Scientist: A proline sits in a loop at this site on the target, a DUF370 domain-containing protein from Bacillota. The binder is a nanobody, and both chains are numbered sequentially.

Target: MFLHLGGSTVVEGKKIIAILNLEKGSAFKNLLNNNQNKKVEDVSEGKPKALVLTDDRIYITPISSLTLNKRAKEFFLL

Starting binder: QVQLVESGGGLVQPRGSLRLSCAASGFTDDILLMSWYRQAPGKEREMVSTILMFADAPNYSDSVKGRFTISRDNAKNTVYLHMNSLKPEDTAVYYCNAFYDGKSPWGQGTQVTVSS

In silico complex, binder last:
């Protein structure tokens, strides 16, 4: 089960820990500071909508948290 | 209240170099990333480069990869665009953009002209 995050980037759904909505002024700095051991991959092309925390890295994506959550639920139901 | 001020534009010969600066002020929350865009006459504004303010994750458009470098100085709340190997096609107004609190304010722009 893979979730597309933008560009050529995909992530296994089981590795996703959290999806943070960046469109509503979320506390992304605290999340980044608490996960400084993880590499950050920015695929947003200057238009960030969501932050995806995984077990090994953090993604900044142009795909909304609502869309990502919907796609993740569809994978689980299939 | 929030301001982005670009500087460092000018006239330069082909294969020359310029360093653009964008100083951010009046921001009451943390900026997630800052970006450079450019707009040539008669064309749409296009992304040039982005940098996260809290990680080492710069990105570049294909047209500038290997020639331009983005950097930041968080103590000055400033980002830079070091432009090398400039071409006439790089002639444009360069705009700074910041993403914070779900908003994306713009600077006023700085003109870069590469003579032919």
């Amino acid at each position: 089960m893979f979730l597309h995050l933008g560009g050529s980037t995909v992530v296994e759904g089981k590795k996703i820990i959290a999806i943070l909505n960046l469109e509503k002024g979320s506390a992304f700095k605290n999340l980044l500071n608490n996960n400084q051991n993880k590499k950050v991959e920015d695929v947003s092309e200057g238009k960030p909508k969501a932050l995806v925390l995984t077990d090994d890295r953090i993604y900044i994506t142009p795909i909304s948290s609502l869309t990502l959550n919907k796609r993740a639920k569809e994978f689980f139901l299939l | 209240q929030v301001q982005l001020v670009e500087s460092g534009g000018g006239l330069v010969q082909p294969r020359g170099s310029l360093r653009l600066s964008c100083a951010a002020s009046g921001f009451t929350d943390d900026i997630l990333l800052m970006s450079w865009y450019r707009q040539a006459p008669g064309k749409e504004r296009e992304m040039v480069s982005t940098i996260l303010m809290f990680a080492d994750a710069p990105n570049y458009s294909d047209s500038v990869k290997g020639r331009f470098t983005i950097s930041r100085d968080n103590a000055k709340n400033t980002v830079y665009l070091h432009m090398n190997s400039l071409k006439p096609e790089d002639t444009a107004v360069y705009y700074c953009n910041a993403f914070y609190d779900g908003k994306s304010p713009w600077g006023q722009g700085t003109q870069v002209t590469v003579s032919s």

What meets that proline?

Colleague: Target Pro48 touches binder Leu32 and Leu33 in CDR1 and Phe99 in CDR3, while CDR2 reaches nearby strand and helix residues. All structures and binding outcomes here are computed, with no experiment behind them.

Scientist: Each trial is compared with the baseline, the best design so far. How would you characterise binder Leu33 to Ile?

Colleague: Predicted binding is impaired. Leucine rests against target Pro48, but the isoleucine variant has no reliable placement. Branching next to the backbone may fit poorly here.

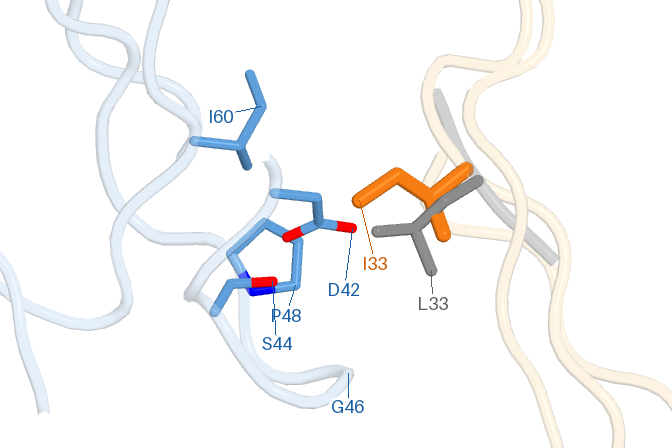
Leu33 to Ile near target Gly46 and Pro48, with the old side chain gray, the new one orange and target residues blue. The close-ups each come from a single predicted structure, whose polar contacts are dashed; the text follows the consensus of the predictions, so the two can differ.

Scientist: Is the variant with binder Asp30 to Glu going to bind worse?

Colleague: Yes, it is predicted to. This CDR1 aspartate forms a salt bridge with Lys29 on a target helix. Glutamate keeps the charge, yet the docking becomes uncertain, suggesting that reach matters too.

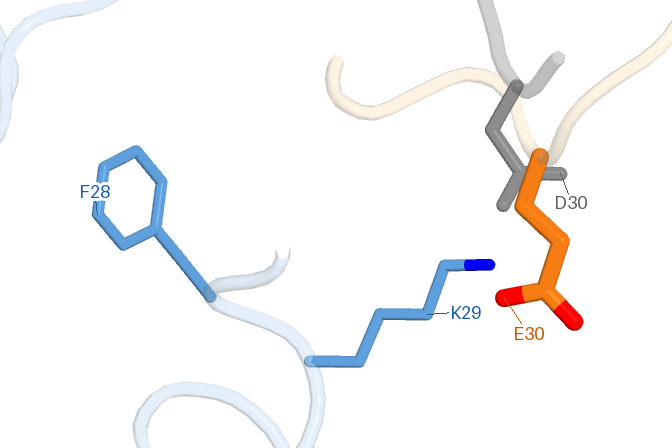
Asp30 to Glu beside target Phe28 and Lys29.

Scientist: What do you predict for binder Phe54 to Glu?

Colleague: Complex formation is predicted to be disfavoured. The CDR2 ring lies against target Phe28 and Leu32, and no dependable arrangement emerges with glutamate. A charge is probably costly on that oily helical patch.

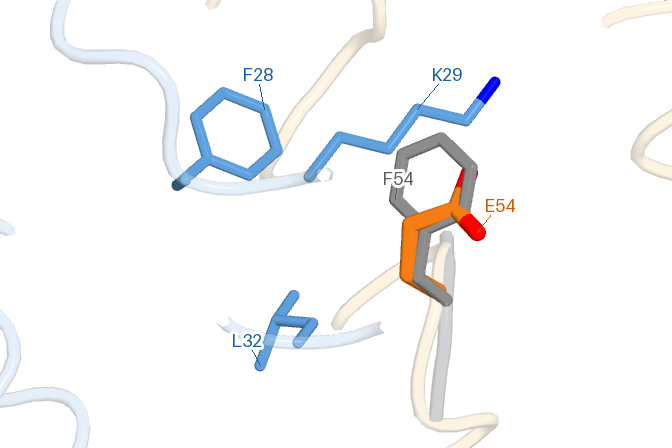
Phe54 to Glu, laid onto the earlier pose, with target Phe28, Lys29 and Leu32.

Scientist: True or false: binder Thr28 to Val would cost some binding.

Colleague: False; predicted binding is about the same. Neither residue at this CDR1 position touches the target consistently. Binder Asp29 gains a backbone hydrogen bond to target Lys29, while binder Asp30 loses its packing there. The baseline stays.

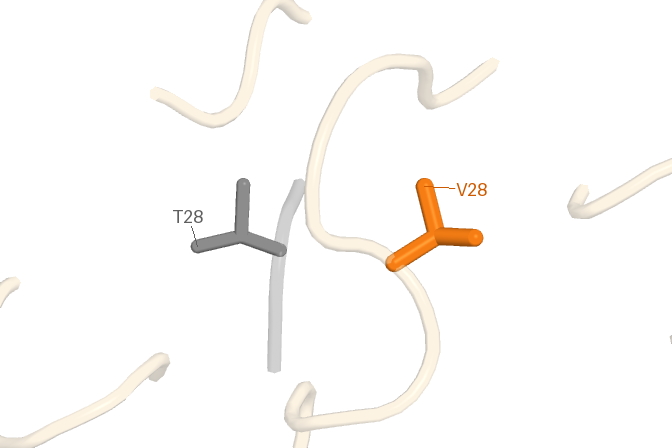
Thr28 to Val, with the old binder laid onto the new pose and no target residue close enough to draw.

Scientist: Suppose someone swaps binder Asn59 to Lys. Is that an upgrade?

Colleague: More of a wash, as modelled. Asparagine in CDR2 hydrogen-bonds to the backbone of target Asp42, whereas lysine just leans against that residue. The replacement is not kept.

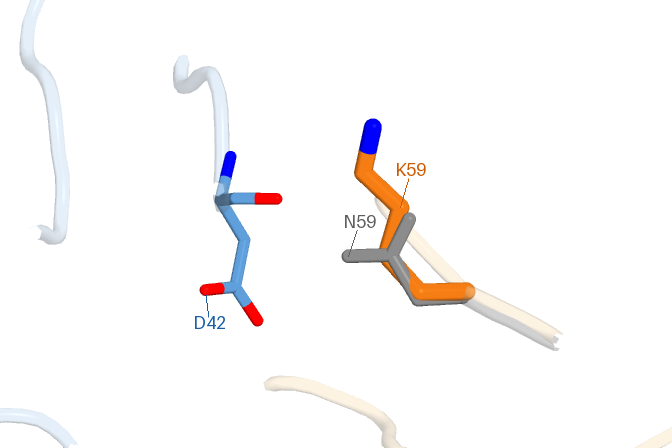
Asn59 to Lys beside target Asp42.

Scientist: Characterise the outcome of binder Gly102 to Ala.

Colleague: Impaired binding is predicted. This CDR3 glycine only grazes target Leu22, Glu23 and Gly25, yet alanine leaves the binder's position unresolved. The methyl may crowd the target or restrict the loop's backbone.

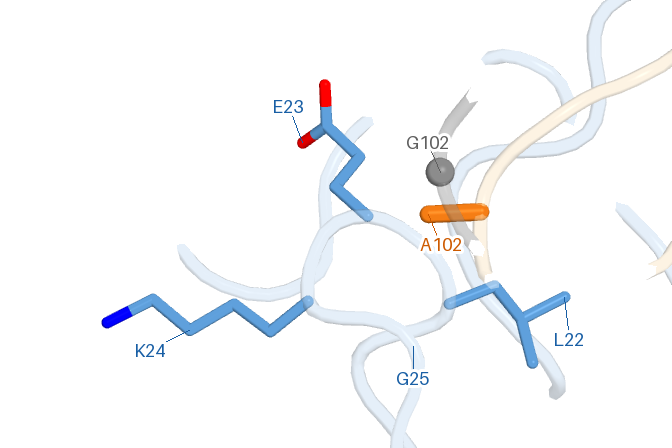
Gly102 to Ala near target Leu22, Glu23 and Gly25.

Scientist: With binder Leu33 to Met and Phe99 to Tyr together, is binding going to be worse?

Colleague: No, it is predicted to be far better. Methionine keeps the contact with target Pro48 and adds Gly46. Phenylalanine touches target Leu22 and Pro48; tyrosine stays against the proline and hydrogen-bonds to the backbone of both. Its hydroxyl plausibly helps, but the credit cannot be divided. Both replacements enter the baseline.

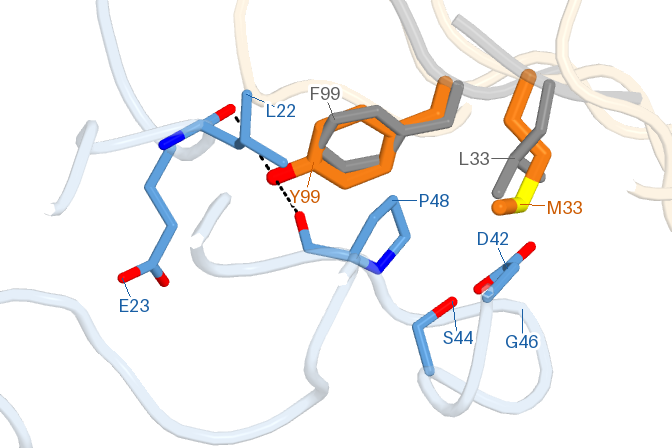
Leu33 to Met and Phe99 to Tyr around target Leu22, Gly46 and Pro48.

Scientist: Predict the outcome of binder Leu32 to Ile with Asn59 to Tyr.

Colleague: The complex is predicted to be strongly disfavoured. In the baseline, the leucine nestles among target Leu22, Phe28 and Pro48, and the asparagine bonds to the Asp42 backbone. The variant finds no convincing fit, and either altered branching or the bulky ring could be responsible.

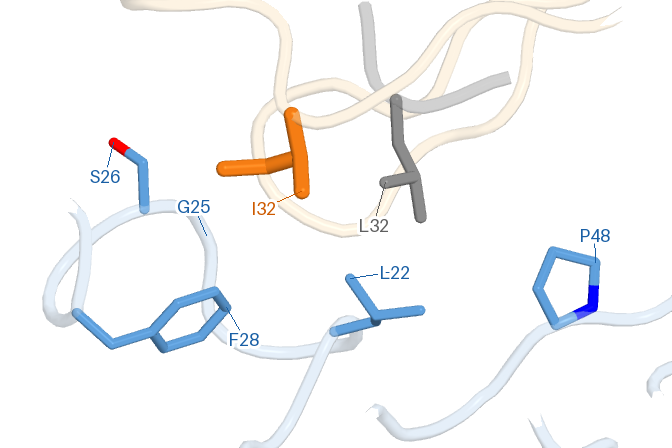
Leu32 to Ile among target Leu22, Phe28 and Pro48.

Scientist: True or false: binder Leu32 to Ala with Ala55 to Lys would cost binding.

Colleague: True, with a large predicted loss and no trustworthy placement. Alanine may leave a gap in the leucine's hydrophobic cluster, while lysine puts a long, charged chain where a CDR2 methyl meets target Val40. Their effects cannot be separated.

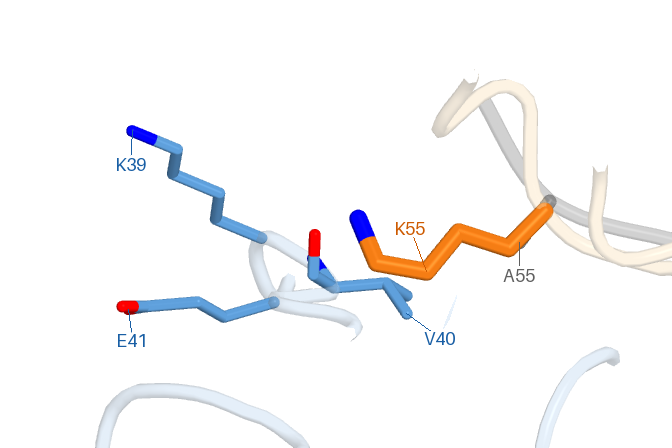
Ala55 to Lys, laid onto the earlier pose, near target Lys39, Val40 and Glu41.

Scientist: Would binder Asn59 to Gln with Asp101 to Gly be an upgrade?

Colleague: No, a predicted downgrade. Glutamine keeps the hydrogen bond to the target's Asp42 backbone and adds one to that of Glu45. In CDR3, aspartate brushes target Glu23 and Gly25, and glycine only Gly25. The contacts do not clearly explain the loss, but an extra hydrogen bond evidently guarantees nothing.

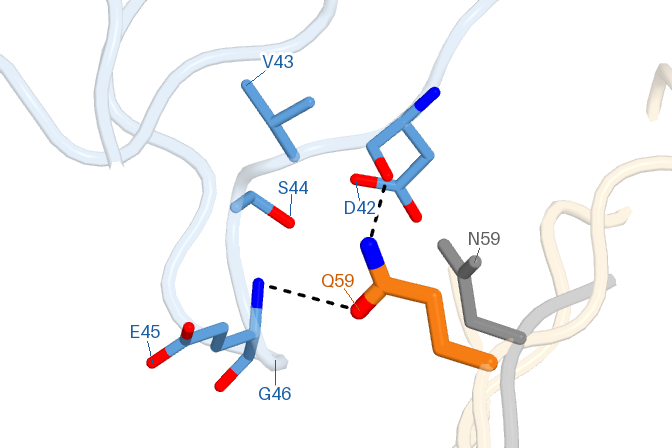
Asn59 to Gln near target Asp42 and Glu45.

Scientist: How would you characterise binder Asn59 to Lys alone, now that Met33 and Tyr99 are present?

Colleague: Predicted binding is severely impaired. Lysine preserves the bond to the target's Asp42 backbone and also lies against that residue. Elsewhere, binder Asp30, Leu32 and Phe54 lose contact with target Phe28, Leu22 and Lys29 respectively. Other contacts form, so the cause is unclear.

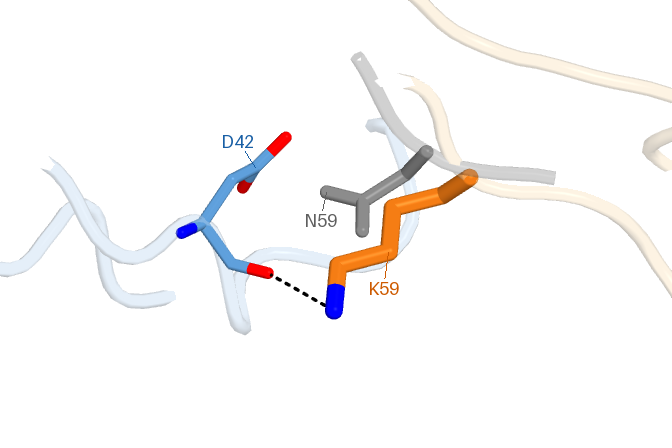
Asn59 to Lys beside target Asp42.

Scientist: Is binder Met33 to Ser going to bind worse?

Colleague: No, better, according to the prediction. Methionine touches target Gly46 and Pro48; serine still meets the proline and hydrogen-bonds to the Gly46 backbone. Binder Leu52 gains target Pro48 and Ile60, and framework Met47 reaches target Glu45, though some helix contacts go. A small polar residue may let this loop sit closer. Ser33 joins the baseline.

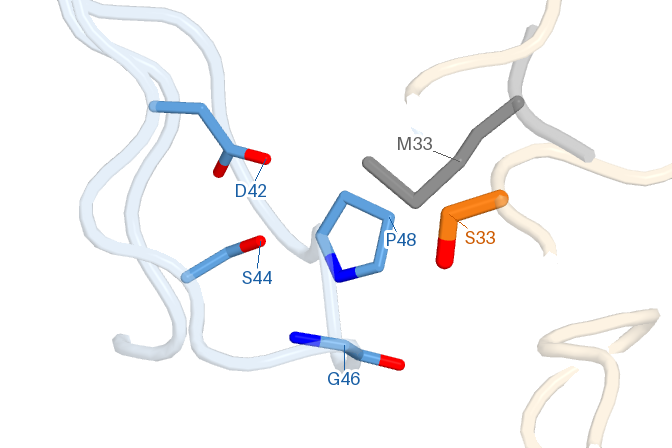
Met33 to Ser beside target Gly46 and Pro48.

Scientist: What is the forecast for binder Leu52 to Val?

Colleague: Complex formation is predicted to be heavily disfavoured. This CDR2 leucine spans target Asp42, Pro48 and Ile60, while valine retains only Asp42. Binder Ser33 also loses its hydrogen bond. Valine seems too short to bridge the strands and the loop.

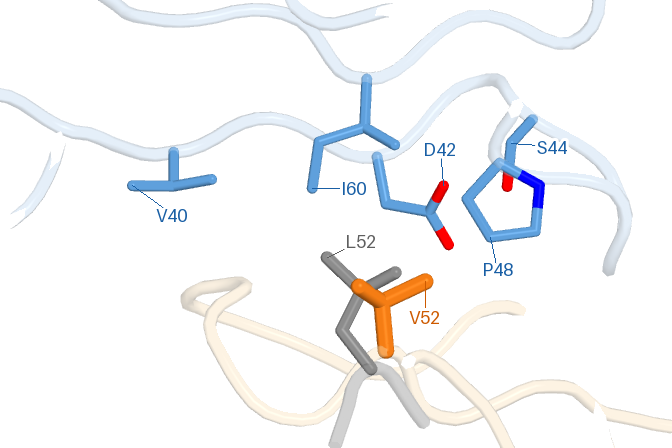
Leu52 to Val among target Asp42, Pro48 and Ile60.

Scientist: True or false: binder Ala57 to Tyr with Asn59 to Asp would cost binding.

Colleague: True; the computed loss is large, and the binder has no settled position. Tyrosine may be too big where the CDR2 alanine meets target Val40. Aspartate could be repelled by target Asp42, whose backbone the asparagine engages. Either might account for it.

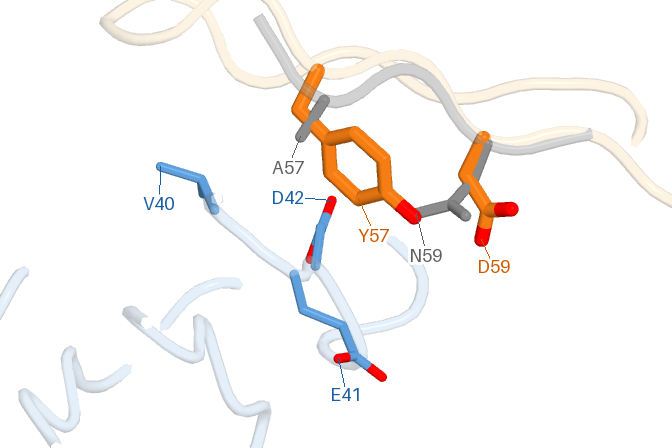
Ala57 to Tyr and Asn59 to Asp, laid onto the earlier pose, near target Val40 and Asp42.

Scientist: Suppose binder Ala55 goes to Gly. An upgrade?

Colleague: No, a steep predicted downgrade. Alanine touches target Val40, glycine makes no lasting contact, and binder Ala57 loses Val40 too. The methyl probably both covers the valine and steadies the loop.

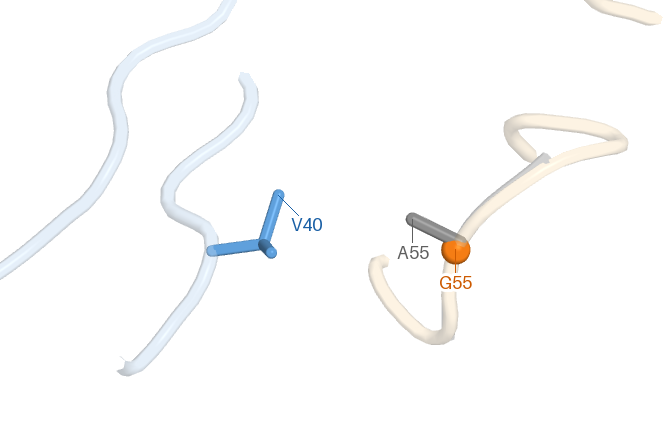
Ala55 to Gly beside target Val40.

Scientist: Characterise binder Leu32 to Phe with Tyr99 to Leu.

Colleague: Binding is expected to be greatly impaired. In this baseline, Leu32 touches target Leu22 and Pro48, while Tyr99 hydrogen-bonds to target Glu23 and lies along Lys47, Pro48 and Lys49. The variant cannot be placed with confidence. Crowding at one position or losing the ring and hydroxyl at the other could explain it.

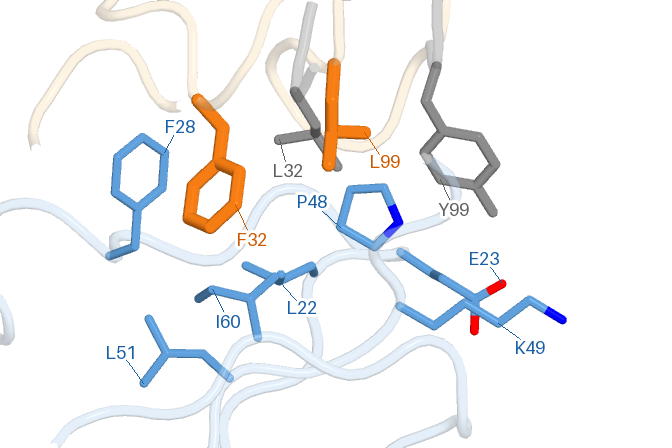
Leu32 to Phe and Tyr99 to Leu around target Leu22, Glu23, Pro48 and Lys49.

Scientist: With Ser33 in place, is binder Asn59 to Lys going to bind worse?

Colleague: No, it is predicted to bind better, and it is carried forward. Both residues hydrogen-bond to the target's Asp42 backbone, so the contacts do not explain the gain. Positive charge may suit this acidic stretch, but only conditionally, since the same replacement is neutral or very harmful on the earlier baselines.

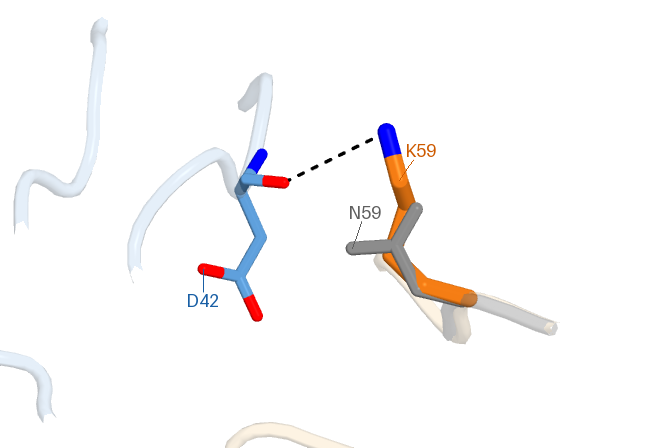
Asn59 to Lys beside target Asp42.

Scientist: Predict the outcome of binder Tyr99 to Asn.

Colleague: The modelled complex is strongly disfavoured. Asparagine still touches target Pro48 and bonds to the Gly46 backbone, but gives up tyrosine's hydrogen bond to Glu23 and its contacts with Lys47 and Lys49. Binder Ser33 loses its hold on the loop too. Hydrogen bonding apparently cannot substitute for the ring's reach and surface.

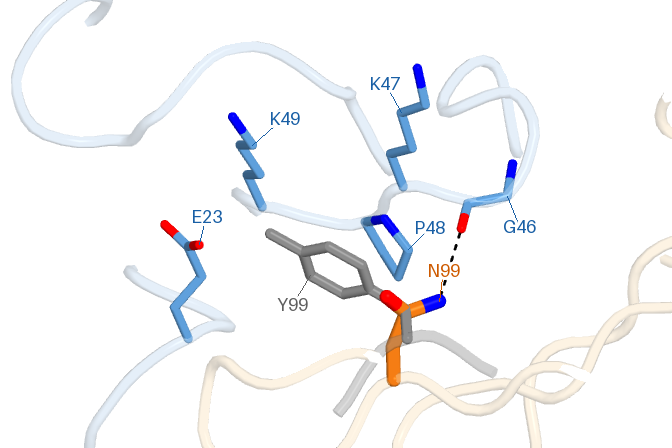
Tyr99 to Asn among target Glu23, Gly46, Pro48 and Lys49.

Scientist: Which design comes out best overall?

Colleague: The one carrying Leu33 to Ser, Asn59 to Lys and Phe99 to Tyr. It has a confidently modelled interface and is predicted to bind far better than the start.

Final binder: QVQLVESGGGLVQPRGSLRLSCAASGFTDDILSMSWYRQAPGKEREMVSTILMFADAPKYSDSVKGRFTISRDNAKNTVYLHMNSLKPEDTAVYYCNAYYDGKSPWGQGTQVTVSS

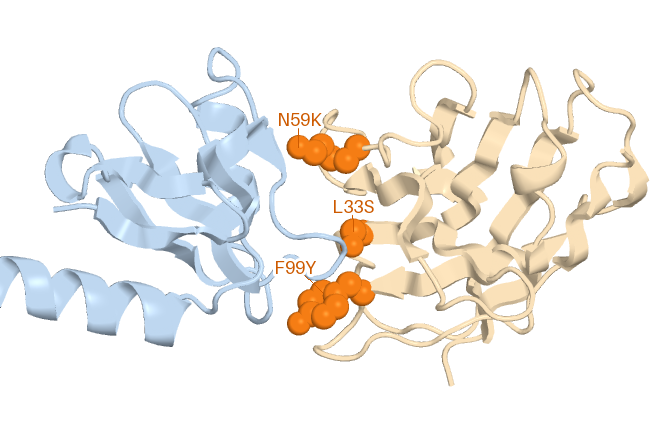
The final complex, with the target pale blue, the binder pale orange and side chains that differ from the start as orange spheres.

Scientist: So what does this target want from a binder?

Colleague: The predictions favour surrounding target Pro48 with binder Leu32, Ser33, Leu52 and Tyr99. Position 33 does best with a small hydrogen-bonding side chain for the target's Gly46 backbone, 52 with a hydrophobe long enough to reach target Ile60, and 99 with an aromatic ring whose hydroxyl reaches target Glu23. Leucine is the safe choice at 32, although its alternatives appear only in pairs.

Around that centre, they favour binder Phe54 on the helix's hydrophobic patch, Asp30 opposite target Lys29, and alanines at 55 and 57 over target Val40. Binder Lys59 helps only in the design that carries Ser33.

They argue against isoleucine at binder position 33, glutamate at 30 or 54, shrinking 52, 55 or 99, and enlarging Gly102. Even conservative replacements can be costly here, and a replacement needs judging again whenever the rest of the binder changes.